A binder for this site on SdhE, an FAD assembly factor from Alphaproteobacteria, faced a mixed chemical problem. Leucines and a phenylalanine lay among amide and acidic side chains on a mostly helical surface, so any partner covering the nonpolar groups also had to accommodate their polar neighbours. All structures and binding changes described here were computed predictions, and none was measured.

Target sequence: MDPRRKRLLFRANHMGMQETDLLLGGFANAFMADMSETLVDQFEALLKEGDNDLLNWITGKQEPPAALDNDLMKRLRAFKDNNLKP

Starting binder sequence: PSPTERKIYLLAKAANYYVNEDPKKGRKIAKEGAKVAKKAIKELKKKGIPAEKVEFMFRIFRYVERKKNQ

Predicted complex (target, then binder):
Amino acid sequence: MDPRRKRLLFRANHMGMQETDLLLGGFANAFMADMSETLVDQFEALLKEGDNDLLNWITGKQEPPAALDNDLMKRLRAFKDNNLKP
Amino acid sequence: PSPTERKIYLLAKAANYYVNEDPKKGRKIAKEGAKVAKKAIKELKKKGIPAEKVEFMFRIFRYVERKKNQ
């Protein structure tokens, strides 16, 4: 795994909230090595956002900005829905 | 966070870390985490304290427990 992906993996596992760090960290641990460069770019952009906003977007409590309503967001919601359902 | 909640959180982080690195170890940690989380959820609900955060961590343990070695 290249140095950029290793840094993003570390960041995803050290988010400011327990919920986002477990959700984003879990997603990154599972998929970072196999994501396209486009998906990695989208993931990096997402990590710049606030943790509470991220959680609201991924859970569907709030609509994401159009710029973040992308393929990465869709995959992240699917990961939550398919693997972390109640 | 309570000492129990922190223990559950640290178990969840460890389970997530091992899910692809050492799936047998990840599943073992997740089994322990699920046991601790289930007890904590029962106690919080008995006291009328919201348990949503611990329930989220319990779902992570179930996810890791069911992950295949492929």

The 70-residue minibinder met the target with its first and third helices. Helix 1 lay against target N13, Q18, D21, L22 and N29, while helix 3 reached from target E19 and L22 to the C-terminal stretch between F79 and P86. Each round modified the best design so far and was compared with it.

Round 1 introduced M57L in helix 3, where the methionine had rested against target L22. Predicted affinity decreased, and the substitution was dropped. The variant could not be placed reliably on the target, so its contacts were unknown. Leucine is shorter and branched, and may have fitted the space less well despite being similarly nonpolar.

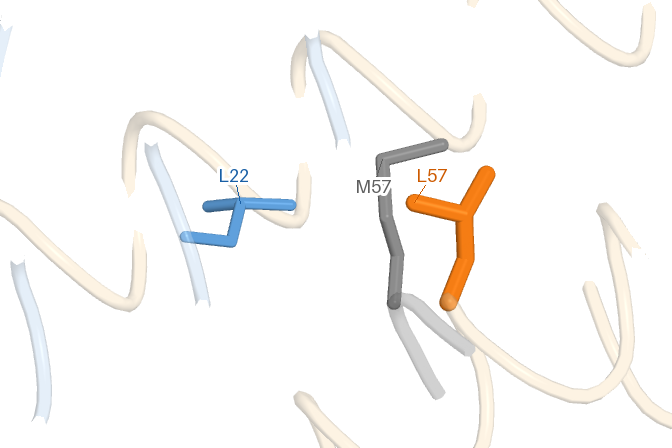
Binder substitution M57L beside target L22, with the old side chain in gray, the new one in orange and the target residue in blue. In every panel, a dashed line is a polar contact in that particular model; the text counts only contacts that most of the models share.

Round 2 combined K13R/N16Q in helix 1. Binder K13 had formed a salt bridge with target D21 and a hydrogen bond to the backbone of target N13, while binder N16 had hydrogen-bonded to target L22 and N29. Predicted binding was weaker, and the pair was discarded. No dependable binding geometry emerged. Both substitutions preserved chemical character but lengthened the side chain, which may have misaligned polar contacts at either position.

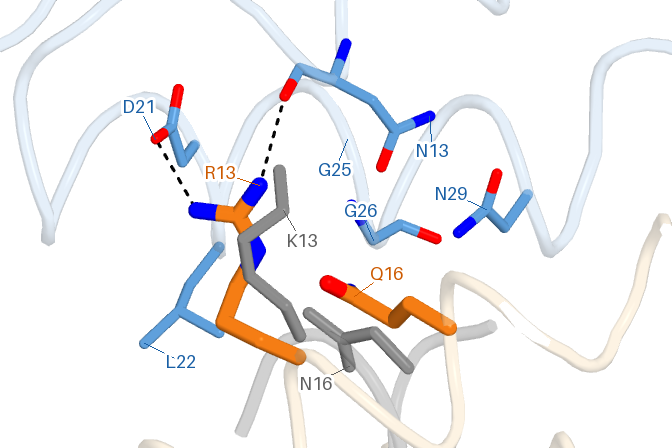
Binder K13R/N16Q with target N13, D21, L22, G25, G26 and N29.

Round 3 tested Y9R/K53R. Binder Y9, in helix 1, had touched target Q18, D21 and L22 and hydrogen-bonded to D21, and K53, in helix 3, had lain against target E19. The pair was predicted to destabilize the complex, so the starting design stood. The new contacts were uncertain. Loss of the aromatic ring was a plausible cause, although this round could not separate the two substitutions.

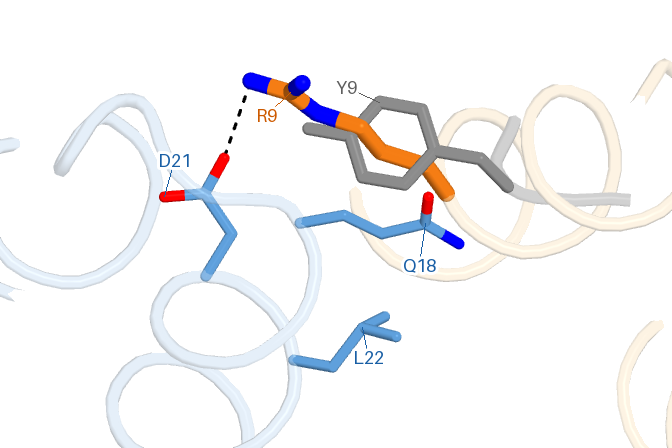
Binder Y9R with target Q18, D21 and L22.

Round 4 introduced I60F/K67R. Binder I60, in helix 3, had contacted target L22 and L84, whereas K67, in the following loop, had no lasting target contact. Predicted affinity increased greatly, and this became the best design so far. F60 retained both leucine contacts and also reached target G26, while R67 grazed target N29 and A30. Binder N16 exchanged its hydrogen bond to the target L22 backbone for bonds to target N13 and N29. Glycine leaves a hollow on a helix surface that the larger ring may have filled, but neither substitution was tested alone.

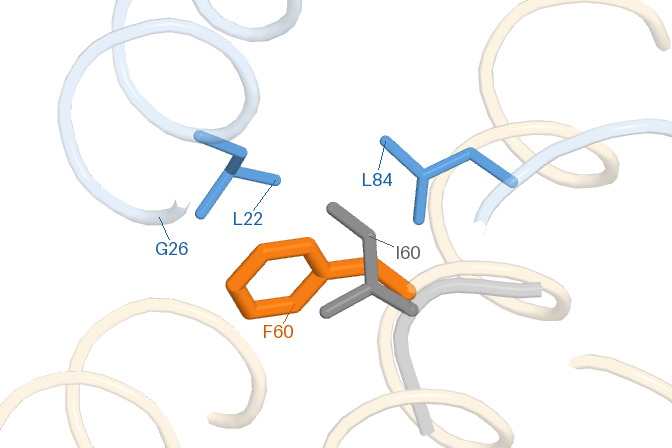
Binder I60F with target L22, G26 and L84.

Round 5 reversed a charge with K28E, at a helix 2 position that had no regular contact with the target. Predicted binding was essentially unchanged, and lysine was retained. The glutamate also stayed clear of the interface, which probably explained the indifference.

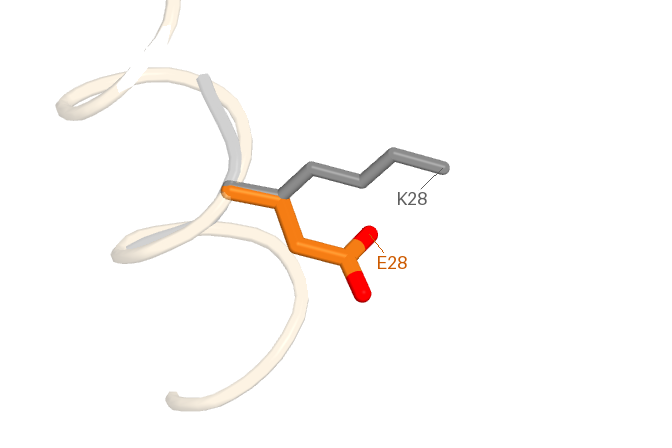
Binder K28E, with no target residue near enough to be drawn.

In round 6, R67I replaced the loop arginine that had brushed target N29 and A30. Predicted affinity stayed about the same, and the substitution was not adopted. Isoleucine made no persistent contact, and the contacts of binder Y9 with target L22 and binder V19 with target N29 were lost. The arginine appeared dispensable, pointing indirectly to F60 as the main contributor in round 4.

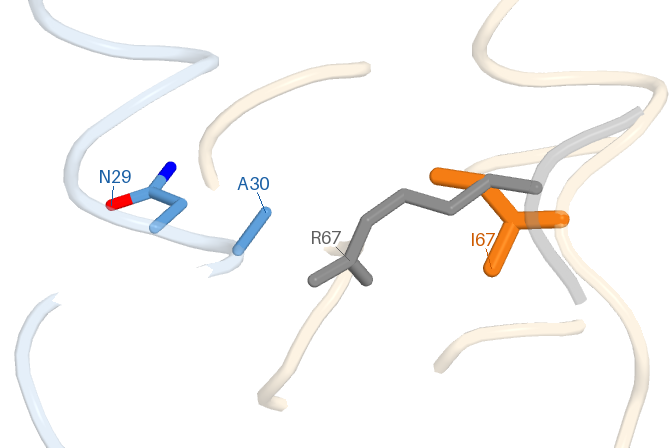
Binder R67I with target N29 and A30.

Round 7 examined Y9R alone. The tyrosine had lain against target Q18 and L22 and hydrogen-bonded to target D21. Predicted binding weakened, so Y9 stayed. Arginine kept only the Q18 contact. Binder K13 lost its bonds to target N13 and D21, and binder K53 left target E19, although binder N16 and M57 gained contacts with target L22 and Q18, respectively. A positive charge near an acid thus did not guarantee a salt bridge, and the rigid ring may have helped to position the neighbouring polar groups.

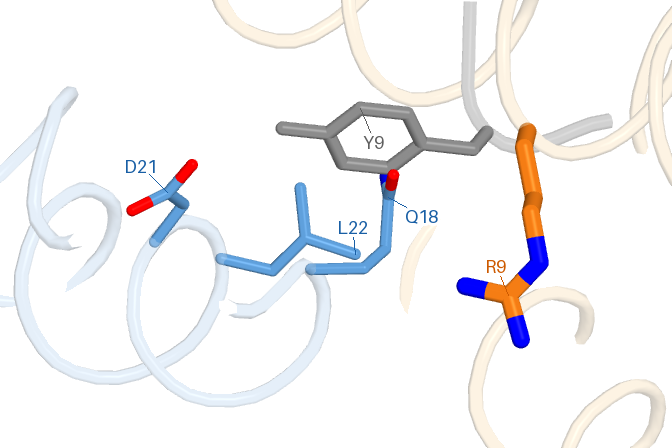
The single binder substitution Y9R beside target Q18, D21 and L22.

Round 8 combined I41V/M57F. Binder I41, in helix 2, had been outside the interface, and M57 had touched target L22. The predicted stability of the complex held level, and neither substitution was kept. V41 remained out of contact, while F57 touched target Q18 as well as L22. Position 57 seemed to tolerate a ring better than it had leucine, perhaps because of the longer reach, although the two were tested in different designs.

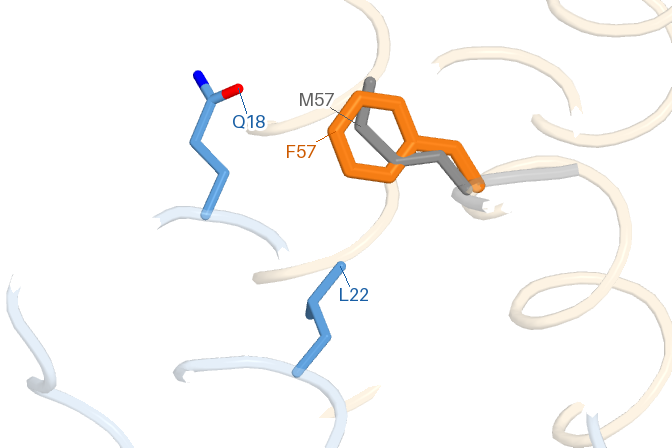
Binder M57F with target Q18 and L22.

Round 9 tested A12Q/R67K. Binder A12, in helix 1, had sat against target L22, and R67 had lightly touched target N29 and A30. Predicted affinity decreased sharply, and the pair was rejected. No reliable arrangement of the complex was obtained. Since position 67 had tolerated isoleucine, the likelier cause was a larger, polar glutamine crowding target L22, though A12Q was not isolated.

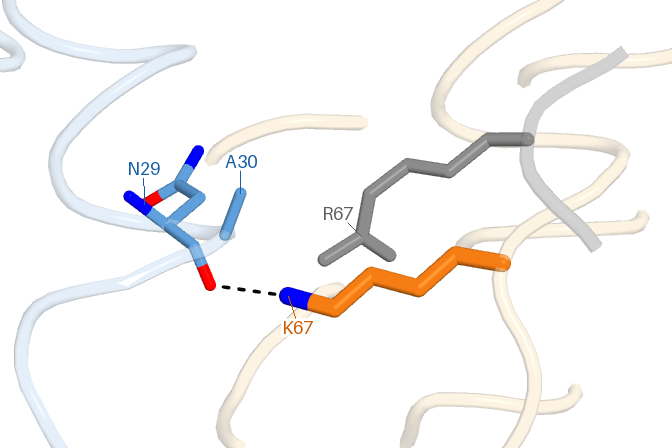
Binder R67K with target N29 and A30.

Round 10 made R59I in helix 3. In the starting complex, this arginine had run along target L84, K85 and P86 and hydrogen-bonded to the L84 backbone. Predicted binding was much weaker, and R59 was retained. The variant's position on the target was unresolved. A short, branched hydrocarbon side chain cannot donate a hydrogen bond, and it probably lacked the reach to hold the target's C-terminal end.

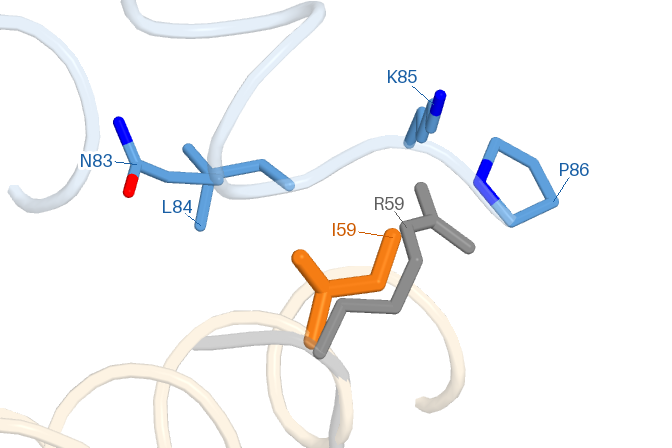
Binder R59I, laid onto the earlier design's pose, with target N83, L84, K85 and P86.

In round 11, Y63A replaced the helix 3 tyrosine that had contacted target F79, N83 and L84. The substitution was predicted to destabilize the complex severely and was set aside. New contacts could not be assigned with confidence, but a methyl group presumably left bare much of the surface that the ring had covered.

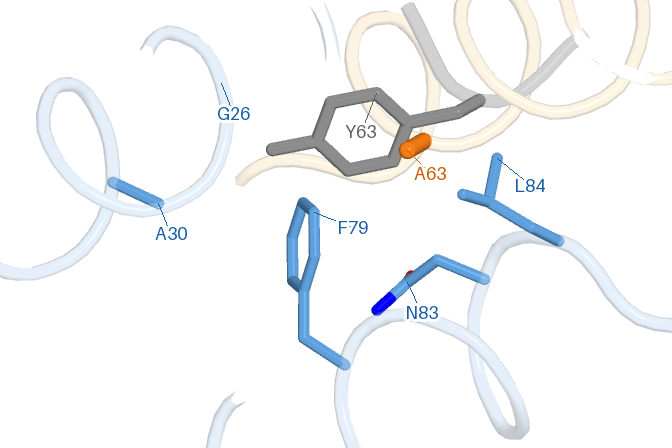
Binder Y63A with target G26, A30, F79, N83 and L84.

Round 12 paired K13R/Y63T, altering the lysine bonded to target N13 and D21 and the tyrosine beside target F79, N83 and L84. Predicted affinity fell steeply, and neither substitution was carried forward. The complex had no well-defined geometry. The result fitted a need for the ring at binder position 63, but K13R had also appeared in an unfavorable pair and could have contributed.

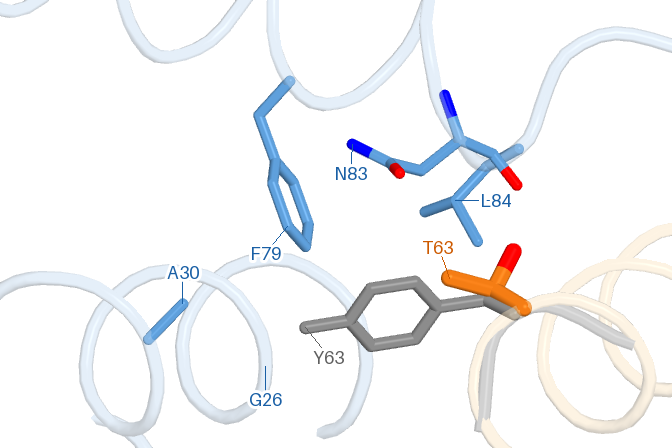
Binder Y63T, laid onto the earlier design's pose, with target G26, A30, F79, N83 and L84.

Round 13 introduced F61L at a helix 3 position with no sustained target contact. Predicted binding was stronger, making this the best design so far. L61 did not engage the target either, and the only new contact was between binder K13 and target L22. The contacts did not clearly explain the gain; the smaller side chain may have adjusted packing within the binder.

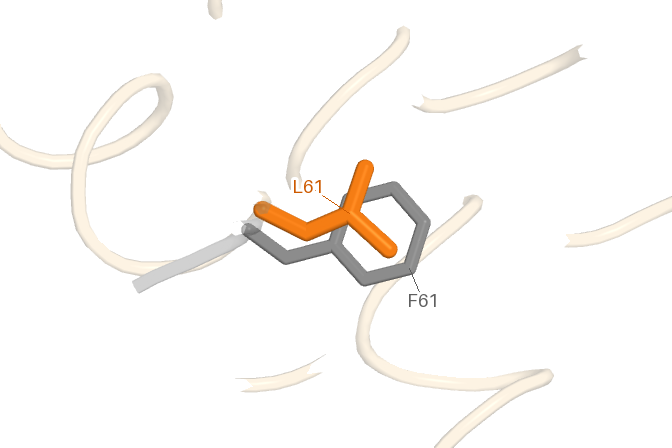
Binder F61L, with no target residue near enough to be drawn.

Round 14 made V19I in helix 1, where the valine had rested on target N29. Predicted affinity increased, and the substitution was carried forward. I19 itself only grazed N29, but binder N16 now lay against that residue and binder M57 against target L22, while binder K13 lost its L22 contact. The benefit may therefore have been indirect, arising from a small shift in how the binder sat.

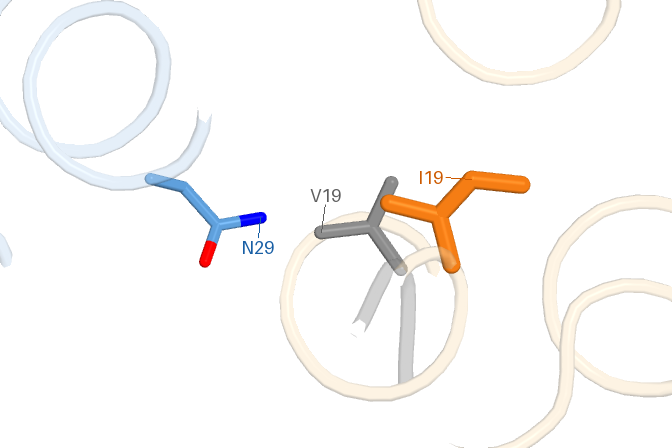
Binder V19I with target N29.

Round 15 tested Y9K, replacing the tyrosine that touched target Q18 and L22 and bonded to target D21. Predicted binding was far weaker, and tyrosine was kept. Lysine made only a hydrogen bond to the backbone of target M17. Binder R62 gained a bond to the target K85 backbone, but binder N16 and N20 each lost an interaction with target N29, and binder M57 separated from target L22. As with arginine, a flexible cation apparently could not replace a ring bearing a hydroxyl.

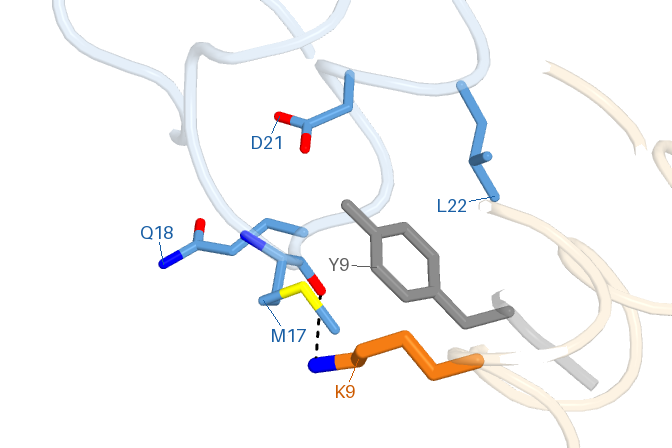
Binder Y9K with target M17, Q18, D21 and L22.

Round 16 combined R59Q/Y63S. Binder R59 had touched target L84 and P86 and bonded to the L84 backbone, and Y63 had covered target F79, N83 and L84. Predicted affinity decreased, and the pair was dropped. Q59 made no stable contact, while S63 touched and hydrogen-bonded to target N83 alone. Binder K13 and N16 gained interactions with target L22, but N16 loosened its hold on target N29 and binder F56 lost target L22. The new hydrogen bonds probably did not offset the reduced coverage of the target's C-terminal stretch.

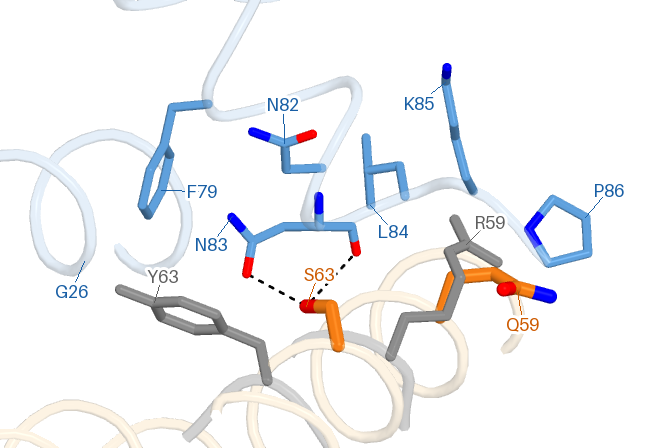
Binder R59Q/Y63S with target residues including F79, N83, L84, K85 and P86.

The best design overall came from round 14 and carried V19I/I60F/F61L/K67R. Its predicted binding was far stronger than that of the starting design, and its interface was modelled with confidence.

Final binder sequence: PSPTERKIYLLAKAANYYINEDPKKGRKIAKEGAKVAKKAIKELKKKGIPAEKVEFMFRFLRYVERRKNQ

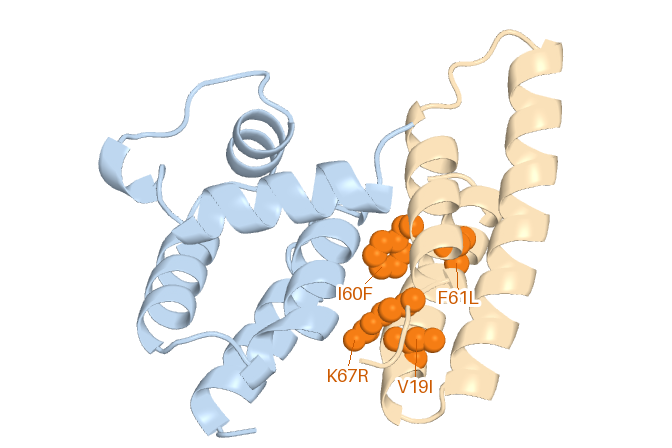
The whole final complex, with the target in pale blue, the binder in pale orange and the side chains that differ from the start as orange spheres.

Taken together, the predictions favored a binder that surrounded target L22 and L84 with nonpolar and aromatic groups. Binder A12, F56, M57 and F60 met L22, with F60 also spanning target G26 and L84, and binder Y63 covered target F79, N83 and L84. At the polar margins, they favored binder Y9 and K13 against target D21, the amides N16 and N20 against target N29, and a long hydrogen-bond donor, R59, at the target L84 backbone. Binder I19 and L61 helped, apparently indirectly, while positions 28 and 67 each tolerated a change of charge. The predictions disfavored a cation at binder position 9, leucine at 57, isoleucine at 59 and small side chains at 63. Longer side chains at binder positions 12, 13 and 16 also appeared best avoided, although that evidence came only from paired substitutions.